Nanobody replacements against an Actinomycetota RNA-binding protein

Target, an RNA-binding protein from Actinomycetota (possibly one domain of it): MTRRRAPRPAAEAFRVARDRVAPKTGLAAVQAAWSEALGERLAAVAKPVSERAGTLTVECVDGVWAQELDLMQEQLLGRLREELGERAPQALKFRVGRGA

Starting nanobody, numbered sequentially along the chain: QVKLQESGGGLVQPGGSLRLSCASSVPISSFATMGWYRQAPGKQRELVAGITSSGGTKYADSVKGRFTISRDDAKNTVFLQMNSLTTEDTAVYYCNAKKLTRFEIYDYWGQGTQVTVSS

The predicted pose of the binder on its target:
């Protein structure tokens, strides 16, 4: 049983894998670490959908979750930094949505 | 086992004050956040005030300037000072604590205490 579906092999990565010059932070890295950093309960109700200028936008299933996670922002950022180091976002922005 | 015990609710006239307390059976430094939520009949539960383990605070817009959250780690207690109360503050108030572990987030809730603002 594969919990974290295939960590995104070549379909997402790209063919230039040999000379990897990855961005300092990036949505894909955060998405790959999301469940491990924050747990499956949070992953079920909130997902990272975009990143700009160090701010990660996270879509939540409802407004109560958006409020609660915004209060916890410092702790959530700390967990992401543990998993991603300097690739972690600097801030989180929470909204209610039907993101993918 | 984590227990949160609330006190300080009751009936108060408009313009009055109440102080809610939430005592924890474990050190409150172990929680990522603690806070107060409220739910009035027919409305969604909303965050009233929250406080982080580092002392950062957040307030609902409707209570800013009137309510103050604070913590006393030595007493394992979080407080909500509620001033200039109006009838719109009438609700059941719940203490909440969240613990973020490596694998999951856990919620702990008090039983709730009724606050009624009425002439």
């Amino acid at each position: 049983m594969t919990r974290r579906r295939a960590p995104r092999p070549a379909a997402e990565a790209f063919r230039v894998a040999r000379d990897r010059v990855a961005p300092k932070t990036g949505l894909a890295a955060v998405q790959a670490a999301w469940s491990e950093a924050l747990g499956e309960r949070l992953a079920a109700v909130a997902k990272p959908v975009s990143e700009r200028a160090g701010t990660l936008t996270v879509e939540c299933v409802d407004g109560v979750w958006a409020q609660e996670l915004d209060l916890m922002q410092e702790q959530l950022l700390g967990r992401l930094r543990e998993e991603l180091g300097e690739r972690a976002p600097q801030a989180l922005k929470f909204r209610v949505g039907r993101g993918a | 086992q984590v227990k949160l015990q609330e006190s300080g609710g009751g009936l108060v006239q408009p313009g009055g004050s109440l102080r809610l307390s939430c005592a924890s059976s474990v050190p409150i430094s172990s929680f990522a956040t603690m806070g107060w939520y409220r739910q009035a009949p027919g409305k969604q539960r909303e965050l009233v005030a929250g406080i982080t383990s580092s002392g950062g605070t957040k307030y609902a817009d409707s209570v800013k300037g009137r309510f103050t959250i604070s913590r006393d780690d030595a007493k394992n207690t979080v407080f909500l000072q509620m001033n200039s109360l109006t009838t719109e503050d009438t609700a059941v108030y719940y203490c909440n604590a969240k613990k973020l572990t490596r694998f999951e987030i856990y919620d702990y809730w008090g039983q709730g205490t009724q606050v009624t603002v009425s002439s």

All structures and binding effects here are computed predictions, not laboratory measurements.

1. L100F and I105T alter CDR3 of the starting design, the first reference, which has no reliable pose to show what either residue touches. In terms of binding the target, the pair presumably makes the binder inferior to the reference. The mutant also lacks a dependable pose, leaving the decline unexplained.

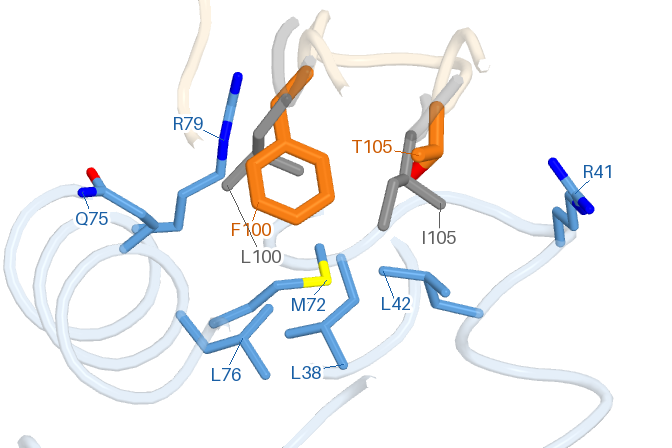
L100F and I105T with target Leu42, Met72 and Leu76, old side chains in gray, new ones in orange and target residues in blue. Throughout, dashed lines are the polar contacts of just the one model drawn; the text counts only contacts that most of the models share.

2. S53A in CDR2 joins T101Y and R102Q in CDR3, all at positions with unknown contacts. The replacements are predicted to render the binder less potent. Its placement stays uncertain, so no structural reason can be given.

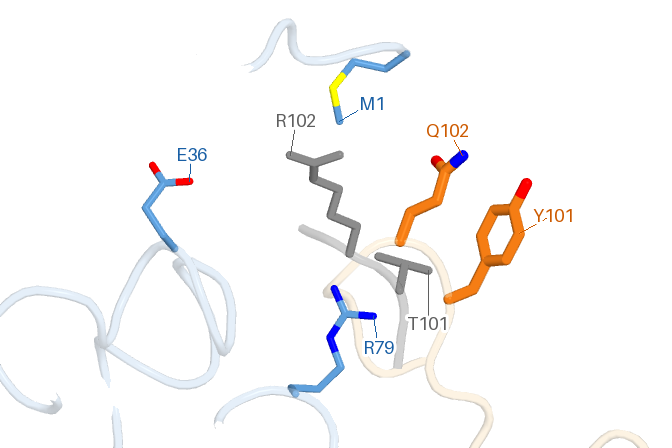
R102Q and T101Y with target Met1, Glu36 and Arg79.

3. T52K adds a positive charge to CDR2 and R102Q removes one from CDR3; neither old residue has known partners. By the model's reckoning, this mutant is a weaker binder than the reference. Again, no trustworthy pose emerges to explain why.

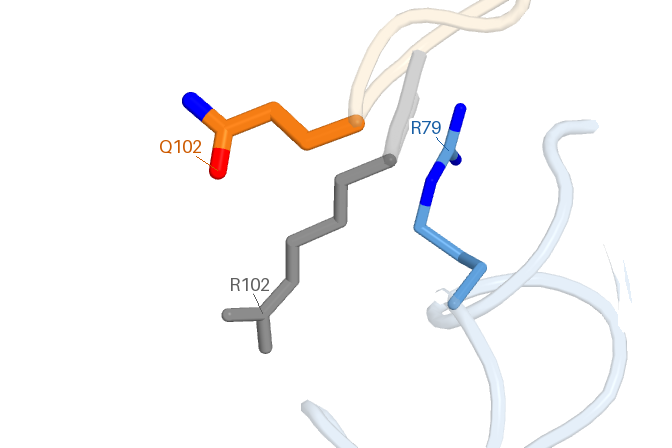
R102Q with target Arg79, the old binder laid onto the new pose.

4. T52S and R102D change the same unplaced residues, removing a methyl group and reversing a charge. The pair presumably makes the binder superior and becomes the reference. A credible pose appears, with binder Ser52 against target Leu71. Binder Asp102 lies near target Glu82, a like charge, but may suit nearby target Arg79 better than arginine did. Neither replacement can be credited alone.

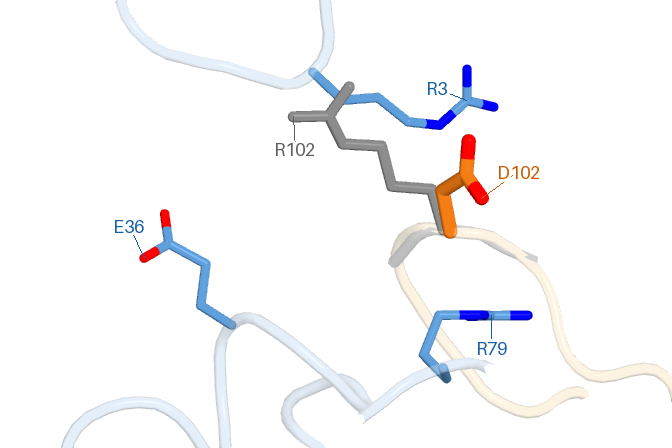
R102D with target Arg3, Glu36 and Arg79.

5. I51N in CDR2 accompanies K98M and Y106L in CDR3. Binder Ile51 grazes target Leu71, and binder Tyr106 grazes target Arg41. Binder Lys98 lies against target Trp65, Glu68 and Met72, forming a salt bridge with that glutamate. The replacements render the binder far more potent in the prediction, and all are carried forward. Binder Met98 retains contact with target Glu68 and Met72, while the other two positions stay marginal. New hydrogen bonds reach target Gln75 and Gln67, although binder Tyr37 loses one to target Glu68. An uncharged chain may suit this partly hydrophobic patch better than lysine, but K98M is not tested alone.

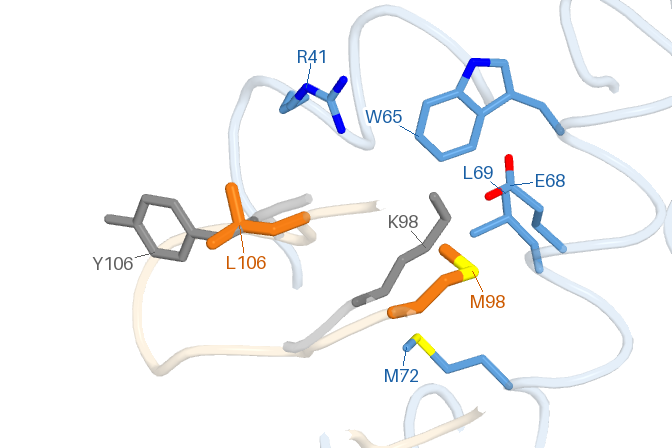
K98M and Y106L with target Arg41, Trp65, Glu68 and Met72.

6. N96H, E104R and D107E all fall in CDR3. Binder Asn96 hydrogen-bonds to target Glu68, and binder Glu104 skims target Leu38, Gly39 and Arg41. Binder Asp107 forms a salt bridge with target Arg41 and rests against target Trp65 and Glu68. By the model's reckoning, the mutant is a much weaker binder. Binder His96 touches target Glu68 without the hydrogen bond, binder Glu107 loses the salt bridge, and binder Arg104 brings positive charge toward target Arg41. These polar contacts probably depend on reach as well as charge.

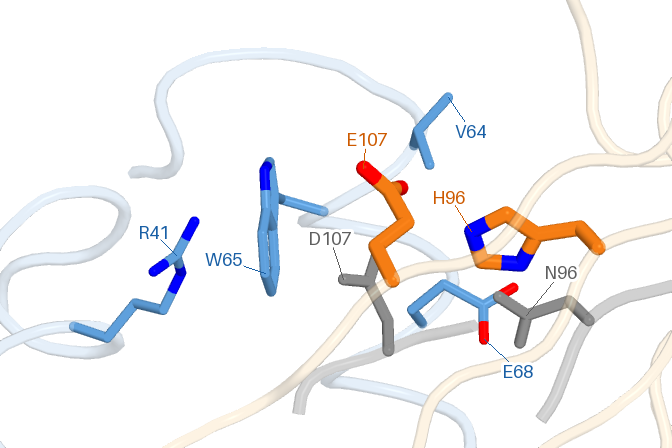
D107E and N96H with target Arg41, Val64, Trp65 and Glu68.

7. T33D replaces a CDR1 threonine nestled against target Leu71 and Met72, and L106I a leucine at the fringe of target Arg41. For binding, the pair presumably leaves the mutant far inferior to the reference. No reliable pose remains. Burying a carboxylate against two hydrophobic side chains is the likelier cause.

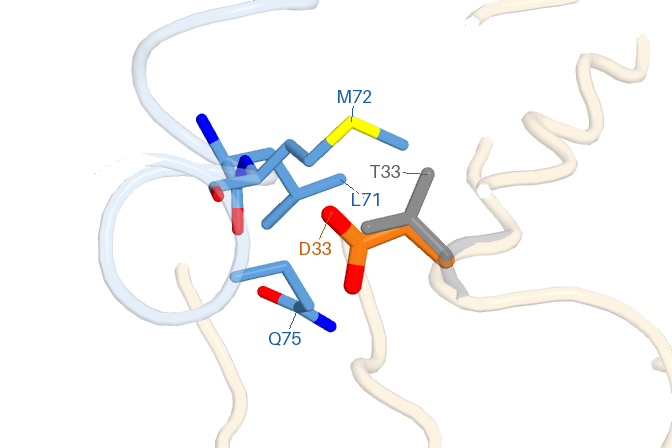
T33D with target Leu71, Met72 and Gln75, the mutant laid onto the earlier pose.

8. I105T and L106V shorten neighboring CDR3 residues. Binder Ile105 contacts target Leu42 and Met72 and hydrogen-bonds through its backbone to target Arg41, which binder Leu106 only brushes. The replacements are expected to render the binder much less potent. Binder Thr105 keeps the packing but loses the backbone bond, and binder Ser54 loses its bond to target Gln75. Binder Val106 remains peripheral. The threonine hydroxyl may be poorly suited to such nonpolar surroundings.

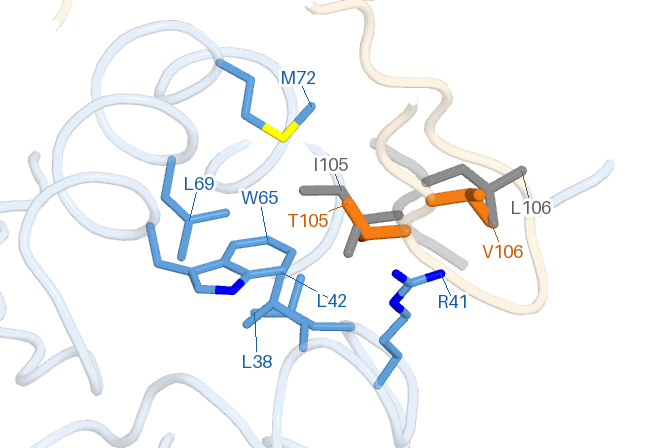
I105T and L106V with target Leu38, Arg41, Leu42 and Met72.

9. S52N changes a CDR2 serine hydrogen-bonded to target Gln75, and I105L reshapes the side chain against target Leu42 and Met72. The model rates this mutant a far weaker binder than the reference. Binder Asn52 bonds to the backbone of target Leu71 instead, and binder Leu105 trades target Leu42 for Trp65. Binder Ala32 also loses its hold on target Gln75. Either extra length at position 52 or altered branching at 105 could shift the fit.

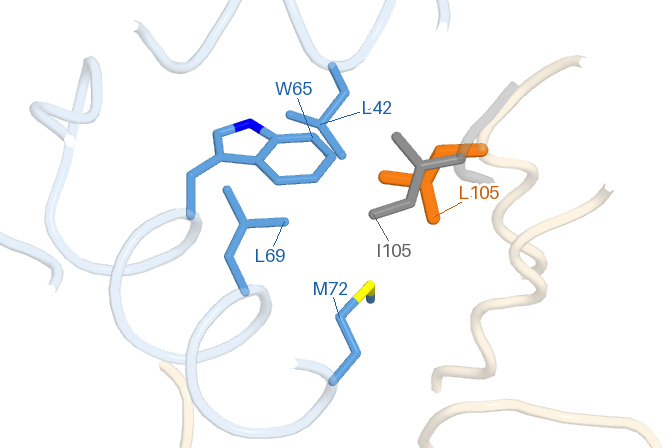
I105L with target Leu42, Trp65, Leu69 and Met72.

10. K58M replaces the CDR2 lysine that forms a salt bridge with target Asp70, and F103N a CDR3 ring lightly touching target Leu38, Gly39 and Glu40. Together they presumably make the binder markedly inferior. The model can no longer place it dependably. Methionine cannot form the salt bridge, which seems the likelier explanation.

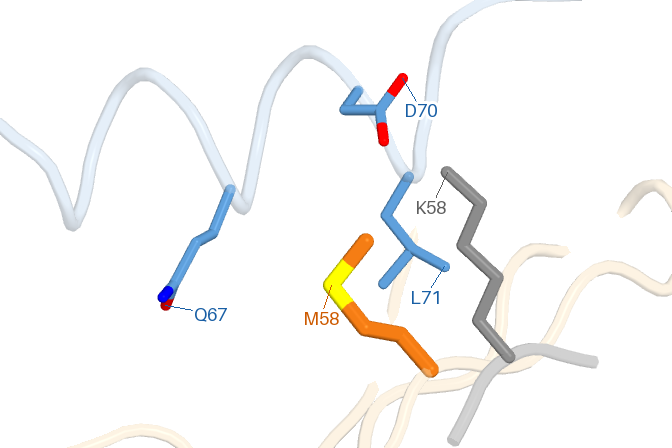
K58M with target Gln67, Asp70 and Leu71.

11. S54L replaces a CDR2 serine hydrogen-bonded to target Gln75, and L100M a CDR3 leucine lying against target Met72, Gln75, Leu76 and Arg79. The pair renders the binder more potent by prediction, giving a new reference. Binder Leu54 exchanges the hydrogen bond for packing against target Glu74 and Gln75, while binder Met100 keeps the same partners. Broader coverage of the helix or methionine's flexibility could account for the gain.

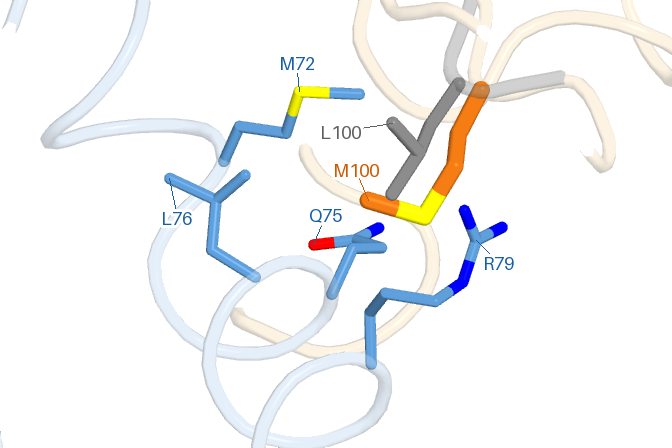
L100M with target Met72, Gln75, Leu76 and Arg79.

12. G50L and L54K in CDR2 come with D107N in CDR3. Binder Gly50 just reaches target Leu71, binder Leu54 covers target Glu74 and Gln75, and binder Asp107 pairs with target Arg41. By the model's reckoning, the mutant is a much weaker binder. Binder Asn107 loses the salt bridge, and binder Lys54 contacts only target Gln75. Binder Leu50 presses on target Glu68 and Leu71, while CDR1 loses contact with target Leu71 and Gln75. Crowding and the missing charge are both plausible causes.

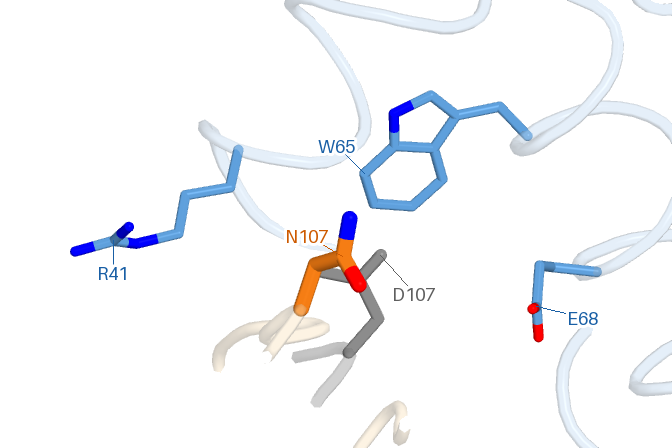
D107N with target Arg41, Trp65 and Glu68.

13. F103E and L106I change CDR3 residues that only brush the target, at Leu38 and Gly39 and at Arg41 respectively. The pair presumably leaves binding on par with the reference, which is retained. The contacts stay faint, suggesting that neither side chain matters much. This points further toward T33D as the problem in mutant 7.

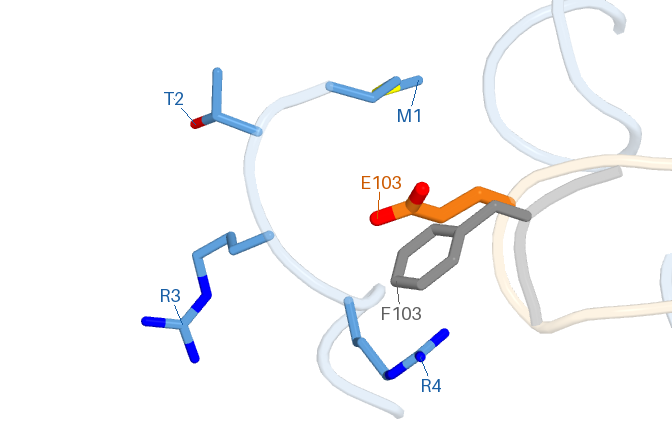
F103E with target Met1, Thr2, Arg3 and Arg4.

14. I105V trims a side chain now against target Leu38 and Met72, and L106I again alters the residue skimming target Arg41. Predicted potency is neither appreciably higher nor lower, so the reference stands. Binder Val105 contacts target Leu42 and Met72, and binder Ile106 stays marginal. Valine keeps isoleucine's beta branch and nonpolar character, whereas threonine and leucine each give up one.

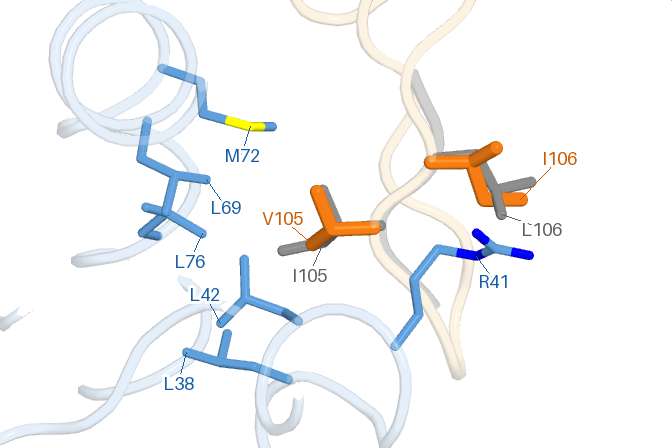
I105V and L106I with target Leu38, Arg41, Leu42 and Met72.

15. L54M changes the CDR2 leucine against target Glu74 and Gln75, and F103G removes the ring beside target Leu38 and Gly39. By the model's reckoning, the mutant binds about as well as the reference and is not adopted. Binder Met54 keeps the same packing, and binder Gly103 the same faint contact. The ring appears dispensable, strengthening the case against K58M in mutant 10.

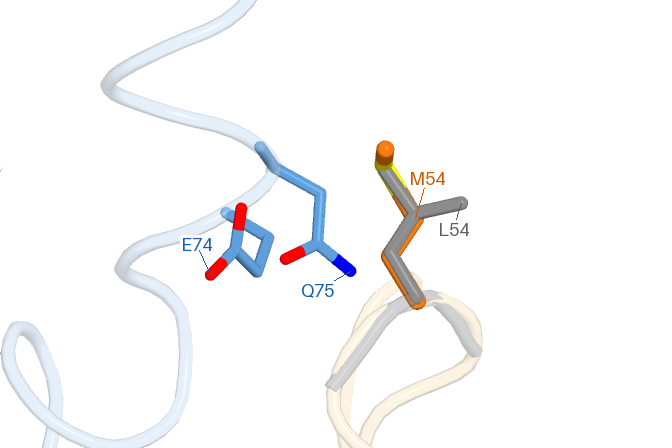
L54M with target Glu74 and Gln75.

16. G50R replaces the CDR2 glycine close to target Leu71, and D102Y a CDR3 aspartate whose backbone hydrogen-bonds to target Arg79. The pair presumably makes the binder far inferior. No credible pose survives. As with leucine, position 50 may lack room, though removing a negative charge near target Arg79 could also contribute.

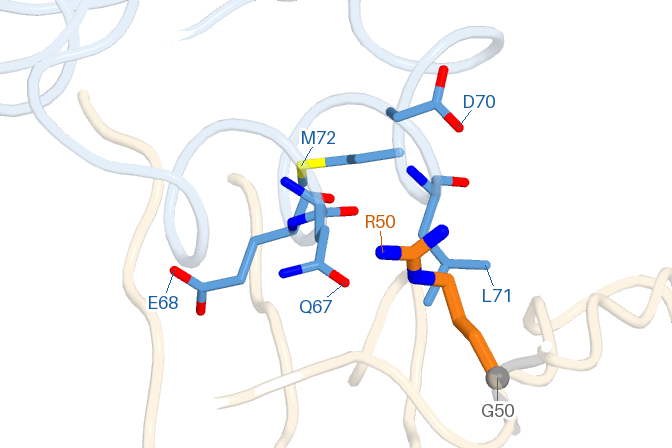
G50R with target Glu68, Asp70 and Leu71, the mutant laid onto the earlier pose.

The best design is mutant 11, carrying I51N, T52S, S54L, K98M, L100M, R102D and Y106L. It has a confidently modelled interface and is predicted to bind far better than the start.

Final sequence: QVKLQESGGGLVQPGGSLRLSCASSVPISSFATMGWYRQAPGKQRELVAGNSSLGGTKYADSVKGRFTISRDDAKNTVFLQMNSLTTEDTAVYYCNAMKMTDFEILDYWGQGTQVTVSS

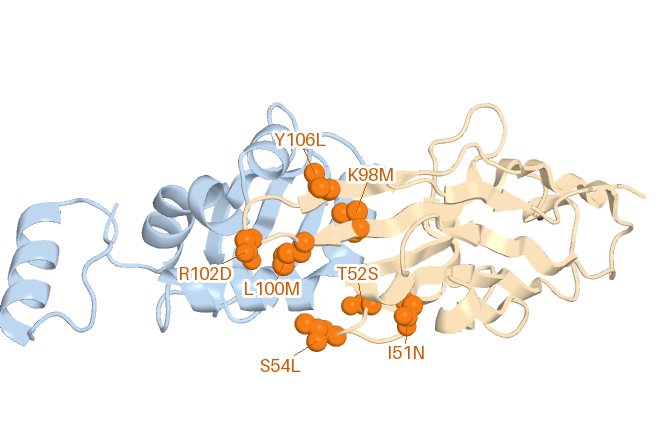
The whole final complex, with the target pale blue, the binder pale orange and side chains that differ from the start as orange spheres.

The predictions favor a binder that covers the helical surface around target Leu71 and Met72 with uncharged side chains: Thr33, Met98, Met100, and isoleucine or valine at 105. Leucine or methionine at binder position 54 extends this coverage to target Glu74 and Gln75.

Around that core, they favor closely fitted polar contacts. Binder Lys58 pairs with target Asp70, binder Asp107 with target Arg41, and binder Asn96 with target Glu68. Binder Ser52, Ser53 and the Ala32 backbone hydrogen-bond to target Gln75, while the binder backbone at 101 and 102 holds target Arg79. The binder's framework contributes through Tyr37, Arg45, Leu47 and Trp109, along target Val64, Gln67 and Glu68.

Binder positions 103 and 106 look the most tolerant. The predictions disfavor bulk at binder position 50, a negative charge at 33, a longer side chain at 52, threonine or leucine at 105, and loss of either salt bridge, although each of these is inferred from mutants with several replacements.